Editing a minibinder against a DUF5655 domain-containing protein

Our target is a DUF5655 domain-containing protein from unclassified Deltaproteobacteria.

Its sequence, possibly a single domain, is: MAKAQLIYYFKDYLNDEHYVLEQKIYKVEDLDKFPDGIKYSLILFDRKSKNKVLMDNHHPKSHHVHVGDKEFEYHFTNEPKLMQDFKKFVYQYMGVKL

We start from this 86-residue binder: NRDVLLALFKAAANFLDIDEAIKELKEKGATEEELIAGIEYAGEFLKLAPIPRQFKKLIKYLKKAKEKSEYKDIIEKAIKKLEKEN

The predicted pose of the binder on its target:
Amino acid sequence: MAKAQLIYYFKDYLNDEHYVLEQKIYKVEDLDKFPDGIKYSLILFDRKSKNKVLMDNHHPKSHHVHVGDKEFEYHFTNEPKLMQDFKKFVYQYMGVKL
Amino acid sequence: NRDVLLALFKAAANFLDIDEAIKELKEKGATEEELIAGIEYAGEFLKLAPIPRQFKKLIKYLKKAKEKSEYKDIIEKAIKKLEKEN
């Protein structure tokens, strides 16, 4: 199958390990499943409440955002905007300023 | 060109192999404008990442890489664009 190449990785524990932040972006060649040429996962996870903001584009759902028990479609533009929007959702839904 | 952009993104965002990446992409037909834009793209991403020092590391990396590069002009133009933006 097509290879996935890691092009960005970041992981950190915030506020005395209260939050887990992890961000992964892969370049992928399977453009039928991933038309934007990337596969990603950006998450801030609250270890106490089990709440989270997760953005990913796994097949077949494509780009979307998970907030607690809700999820909604995300309109992907580019990687800088993706990062900006992730920080916006994290602040909006979890009150954490990244 | 998305492939050009992502190849430069990987090299720049990881502070590694920028001169080799530029060489390979130029040999495949990438324009100077595409190469500058790809480096700028990685820099704009790092400005927004949760690790603000990573953008400063990119600028230091590019300035060092420029000194010995046969693509000095491309790298310098990218640095200037990145240092002028908010």

Every structure and binding effect here is computed rather than measured.

In our first candidate, the L6W+K10E+P50Y change greatly decreases the binder's predicted affinity. W6 trades the target's K27 for I7 and E79, E10 hydrogen bonds to the target's Q5, and Y50 leaves the target's Q23 and M83 for F10, L14 and L98. The salt bridge from the binder's D3 to the target's K27 also disappears. The bulkier rings may unsettle the fit, but we cannot separate the edits. The starting design remains the current lead.

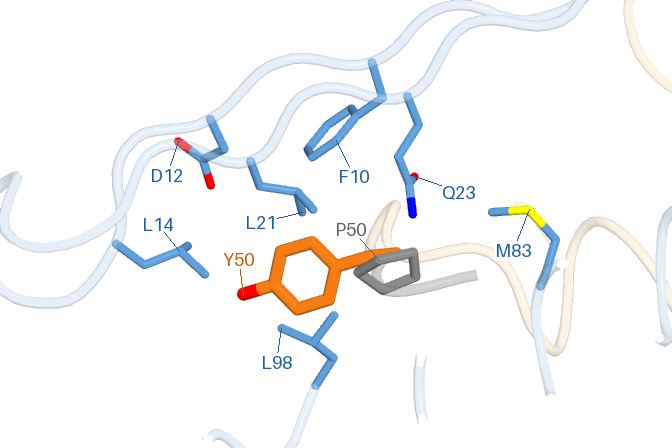
P50Y is shown with the old side chain in gray, the new one in orange, and target residues including F10, L21, Q23 and M83 in blue. Dashes in these pictures mark polar contacts in a single prediction; the text follows the consensus of the predictions, so the two can differ.

The R2I+D3A+F9R substitutions sharply reduce predicted affinity. In the current lead's first helix, R2 pairs with the target's E79, D3 with its K27, and F9 lies against its I7 and Y8. This candidate cannot be placed reliably on the target, plausibly because it gives up both salt bridges and puts a charge against a nonpolar patch.

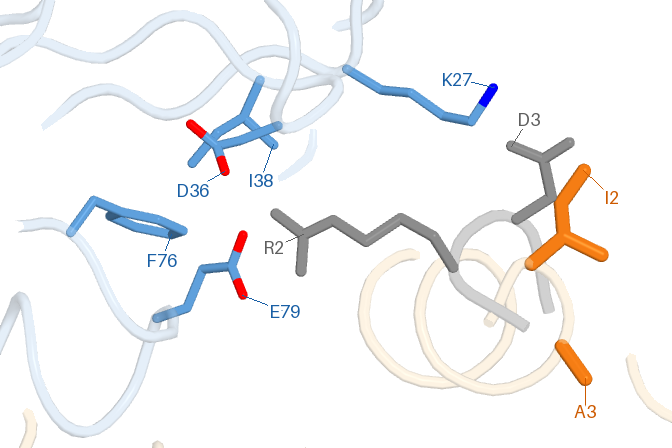
R2I and D3A are laid onto the earlier design's pose, near target residues K27, D36 and E79.

Next is the binder carrying L5K+K10A+L48A, which is predicted to underperform the current lead. Position 5 has no lasting target contact either way, and A10 keeps the target's I7 but loses Q5. In the third helix, A48 retains the leucine's contacts and adds the target's Q84, so the contacts offer no clear culprit.

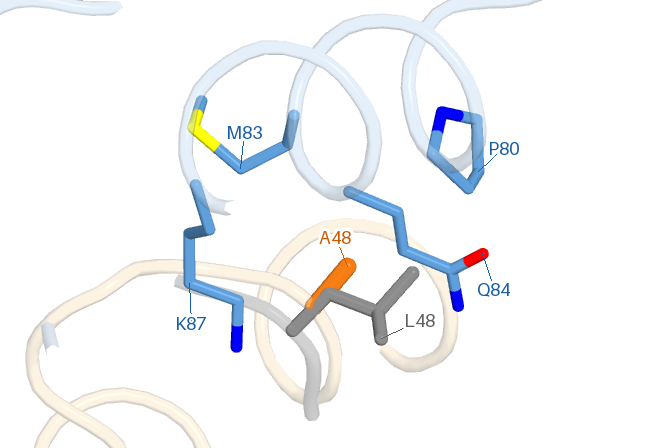
L48A is shown with target residues P80, M83, Q84 and K87.

On its own, the L48A change decreases predicted affinity. The leucine rests on the target's P80 and M83, whereas the alanine meets M83 and Q84, leaving P80 to the binder's E44. The backbone hydrogen bond to the target's K87 survives, so the cost may be lost nonpolar surface in this setting.

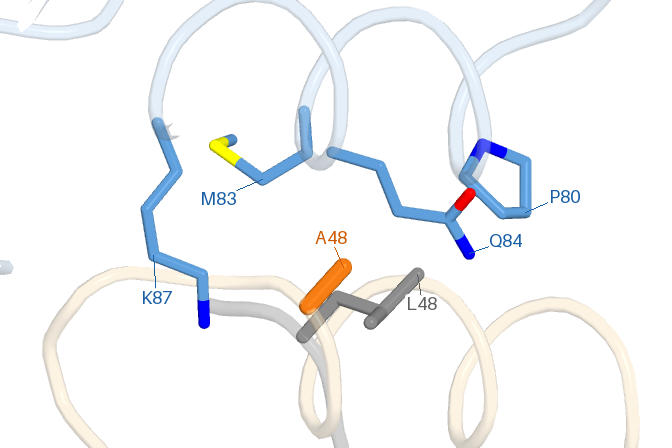
L48A alone is shown beside the target's P80, M83, Q84 and K87.

The F15K substitution enhances predicted affinity. Position 15 sits in a binder loop, where neither side chain holds a contact with the target. Lysine may suit a solvent-facing spot better than phenylalanine, though the contacts do not explain the gain. We carry F15K forward in the current lead.

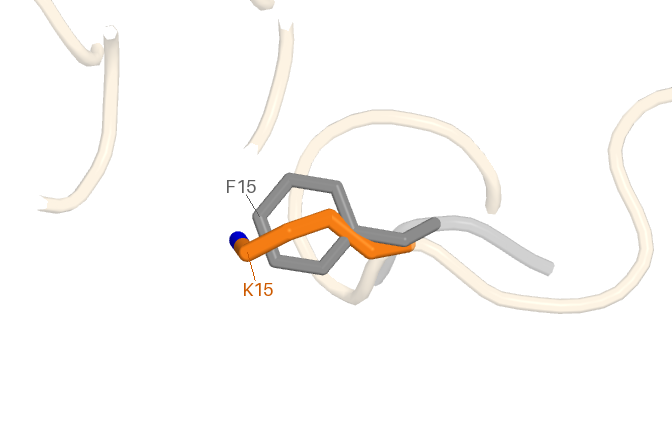
F15K is shown with no target residue close enough to draw.

Now we have the new lead carrying L48A, which is expected to bind less well than it does with leucine. Again the alanine leaves the target's P80 for Q84, and the binder's E44 picks up P80. F15K apparently does nothing to offset the smaller side chain.

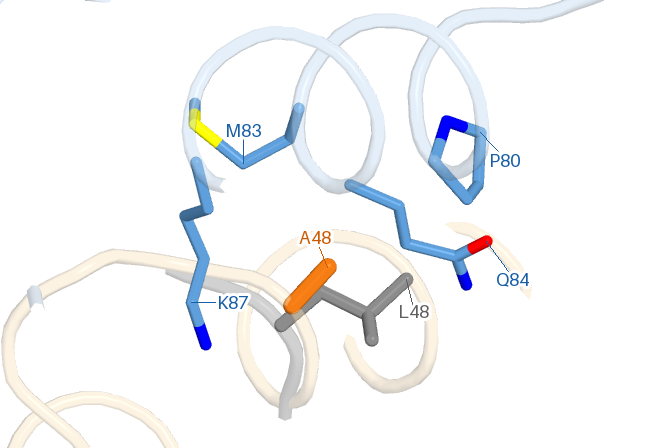
L48A is drawn among target residues P80, M83, Q84 and K87.

The F9I change greatly decreases computed affinity. The phenylalanine covers the target's I7 and Y8, and with isoleucine no dependable bound arrangement emerges. Both are hydrophobic, so the ring's shape or reach may matter in this version of the binder.

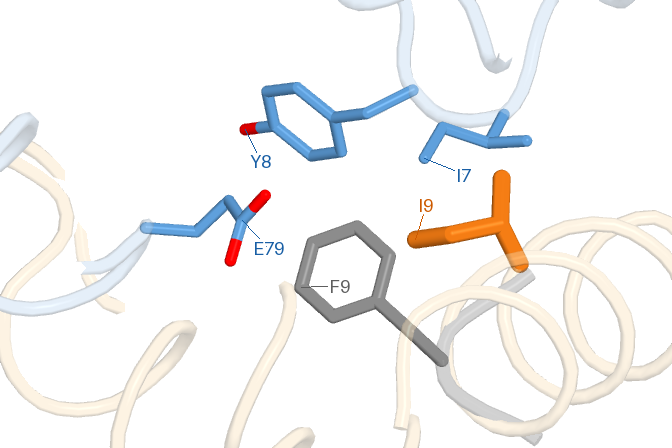
F9I is laid onto the earlier design's pose, beside target residues I7, Y8 and E79.

The P50G substitution reduces predicted affinity. This loop proline nestles against the target's L21, M83 and L98, while glycine only grazes K87 and L98. Nearby, the binder's L48 loses the target's M83 and its hydrogen bond to K87. Glycine probably costs both packing and loop rigidity, despite some new contacts from its neighbors.

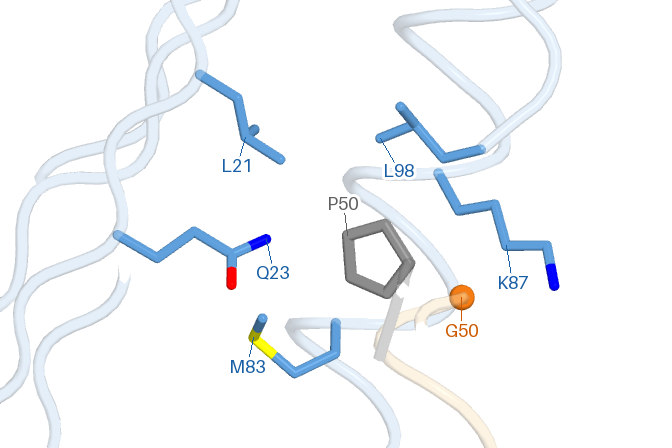
P50G is shown with target residues L21, Q23, M83, K87 and L98.

Next is the binder carrying F9I+K10A+L48A, which is predicted to outperform the current lead. I9 now lies against the target's E79, A10 keeps its I7, and A48 sits on its P80 and Q84, still bonded to K87. The binder's L6, A13 and E44 gain the target's I7, Y8 and P80, respectively. Remember that F9I and L48A each hurt alone. Together, three smaller side chains may let the helices settle differently, but no single edit earns the credit. All three join F15K in the current lead.

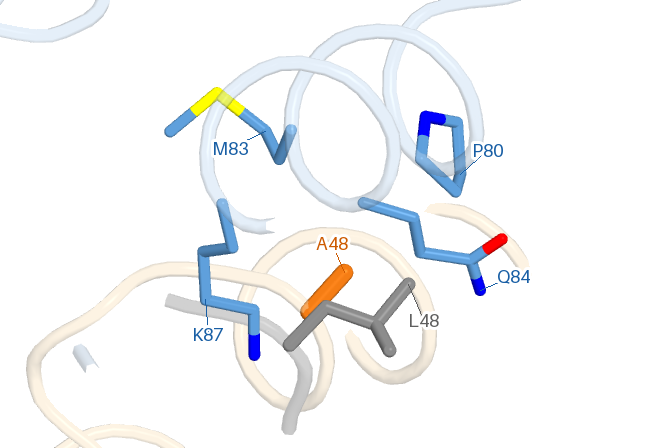
L48A, one of this candidate's edits, is shown with the target's P80, M83, Q84 and K87.

The N14G change leaves predicted affinity about the same. The binder's N14 hydrogen bonds to the backbone of the target's I7, and glycine loses that bond. The binder's I9 and K15 both pick up I7, which may compensate. We keep N14.

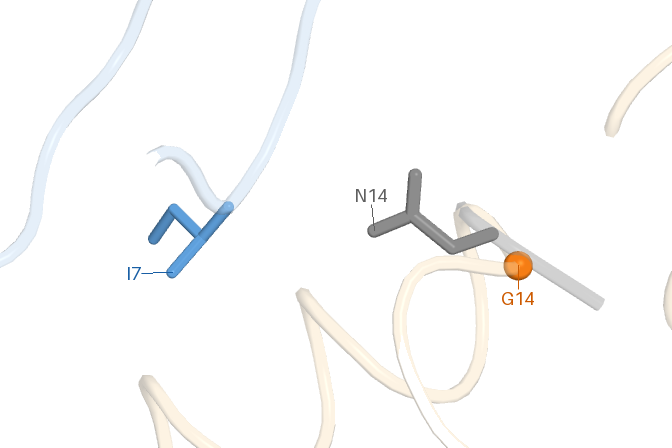
N14G is shown beside the target's I7.

The R2T+A49M+P50L substitutions strongly reduce modelled affinity. They remove the arginine that holds the target's D36 and E79, enlarge a lightly contacting loop alanine, and replace the proline resting on the target's L21, Q23 and L98. The resulting complex is too uncertain for us to read new contacts or assign blame.

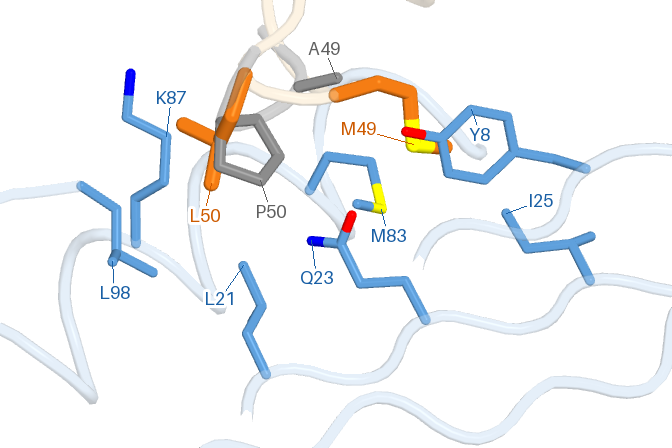
P50L and A49M are shown with target residues including Y8, L21, Q23 and M83.

Now consider the binder carrying R2V, which falls far below the current lead in predicted binding. Valine can replace neither the arginine's salt bridge to the target's E79 nor its hydrogen bond to the backbone of D36. No convincing placement remains, suggesting that this long, positive side chain anchors the first helix.

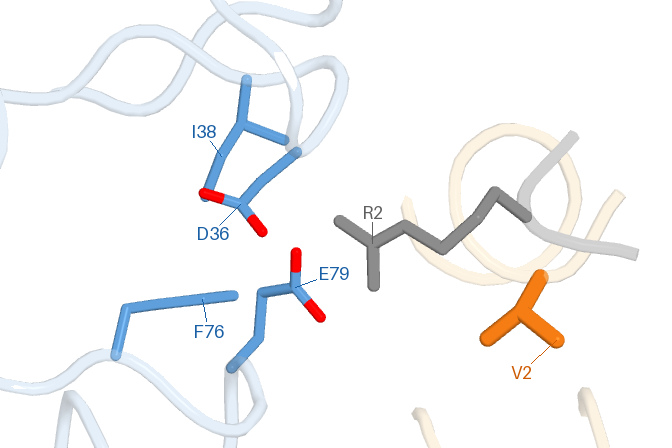
R2V is laid onto the earlier design's pose, near target residues D36, I38, F76 and E79.

The Q54W change decreases predicted affinity. From the binder's fourth helix, glutamine and tryptophan both just brush the target's Y8, and the binder's P50 even gains the target's F10. The contacts do not account for the loss, though a large ring may be poorly accommodated here.

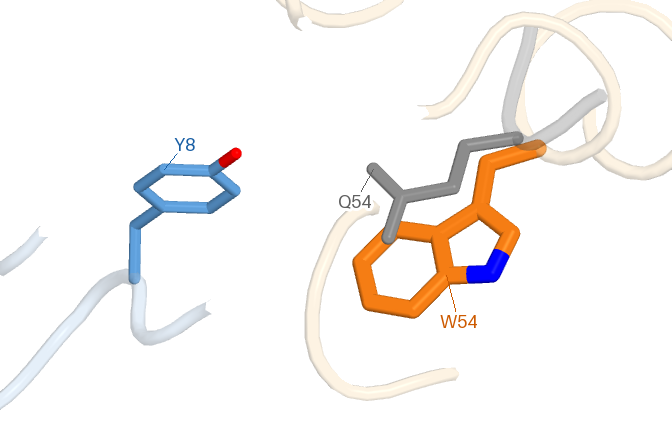
Q54W is shown beside the target's Y8.

The I51P substitution enhances computed affinity. Proline keeps the isoleucine's contact with the target's F10, and the gains come next door. The binder's A49 settles onto the target's M83, while P50 reaches its F86 and makes a backbone hydrogen bond to its Q23. Consecutive prolines may hold the loop in a better-fitting shape. We carry I51P forward, and in this lead Q54 hydrogen bonds to the target's Y8.

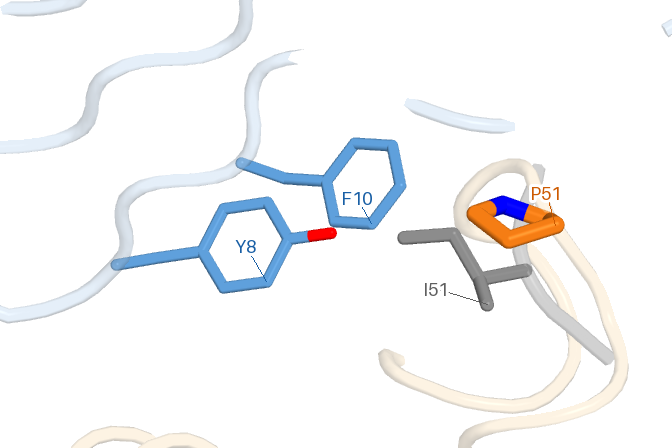
I51P is shown with target residues Y8 and F10.

Next is the binder carrying N14G+L16I+Q54L, which is predicted to trail the current lead by a wide margin. Loop position 16 stays clear of the target. G14 loses the hydrogen bond to the target's I7 backbone, and L54 touches its Y8 without bonding to it. Since N14G was neutral earlier, suspicion falls on Q54L or the combination.

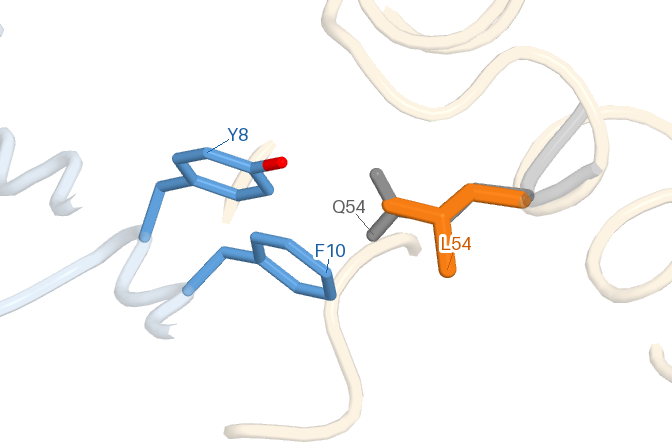
Q54L is shown with target residues Y8 and F10.

The A10R+A49F+Q54K change greatly decreases predicted affinity. R10 adds the target's Q5, F49 leaves its M83 for F10 and Q23, and K54 trades the Y8 hydrogen bond for contact with F10. The binder's A48 also loses its bond to the target's K87, and P50 loses the target's L21. Crowding around the loop is one possible reason.

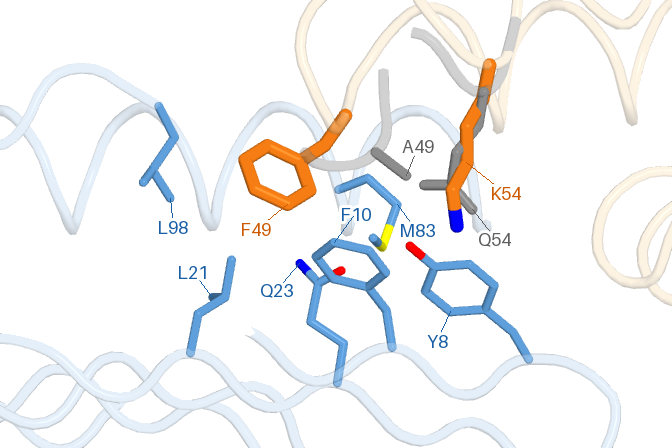
A49F and Q54K are shown with target residues including Y8, F10, Q23 and M83.

The A10R+A12G+Q54F substitutions sharply reduce expected affinity. R10 only skims the target's Q5, and F54 lies on its F10 instead of bonding to Y8. Position 12 makes no lasting contact, but glycine could loosen the first helix, where the binder's L6, I9 and A13 all lose contacts.

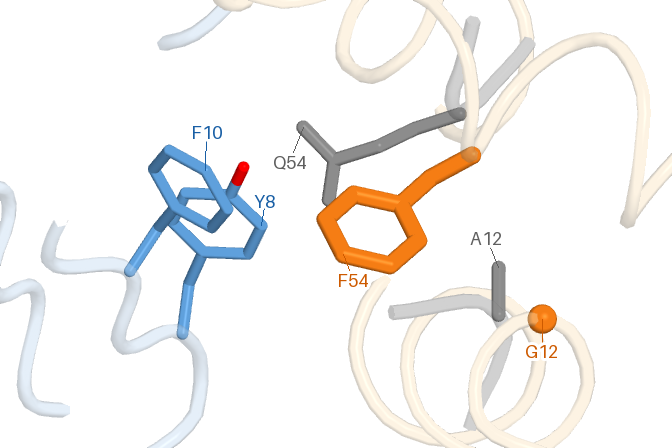
Q54F and A12G are shown with target residues Y8 and F10.

Now take the binder carrying Q54F alone, which is predicted to bind far less well than the current lead. The ring again meets the target's F10, and the Y8 hydrogen bond is gone. The binder's L6, I9 and N14 also lose the target's K27, E79 and I7, respectively. This edit suffices for a large loss, perhaps by shifting how the whole binder sits.

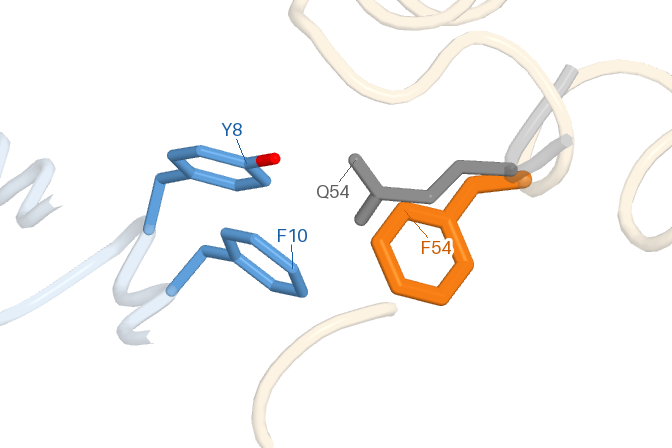
Q54F alone is shown beside the target's Y8 and F10.

Our best design therefore carries F9I+K10A+F15K+L48A+I51P. Its interface is modelled with confidence, and it is predicted to bind far better than the start.

Its sequence is: NRDVLLALIAAAANKLDIDEAIKELKEKGATEEELIAGIEYAGEFLKAAPPPRQFKKLIKYLKKAKEKSEYKDIIEKAIKKLEKEN

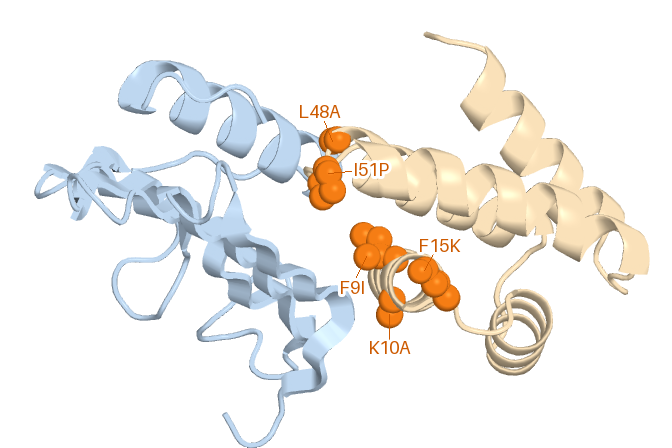
The whole final complex is shown with the target in pale blue, the binder in pale orange, and side chains that differ from the start as orange spheres.

So what does this target want? On the binder's first helix, the predictions favor arginine at 2 for the target's D36 and E79, alongside aspartate at 3 for its K27 and nonpolar residues at 6, 10 and 13 for its I7 and Y8. On the third helix, the aromatic Y41 and F45 cover the target's surface around E79, although neither was edited. In the loop, they favor prolines at 50 and 51 against the target's L21, F86 and F10, followed by a polar glutamine at 54 for its Y8.

They argue against losing R2, putting glycine at 50, or placing a large aromatic at 54. And they favor the smaller side chains at 9, 10 and 48 as a set, so avoid shrinking 9 or 48 alone.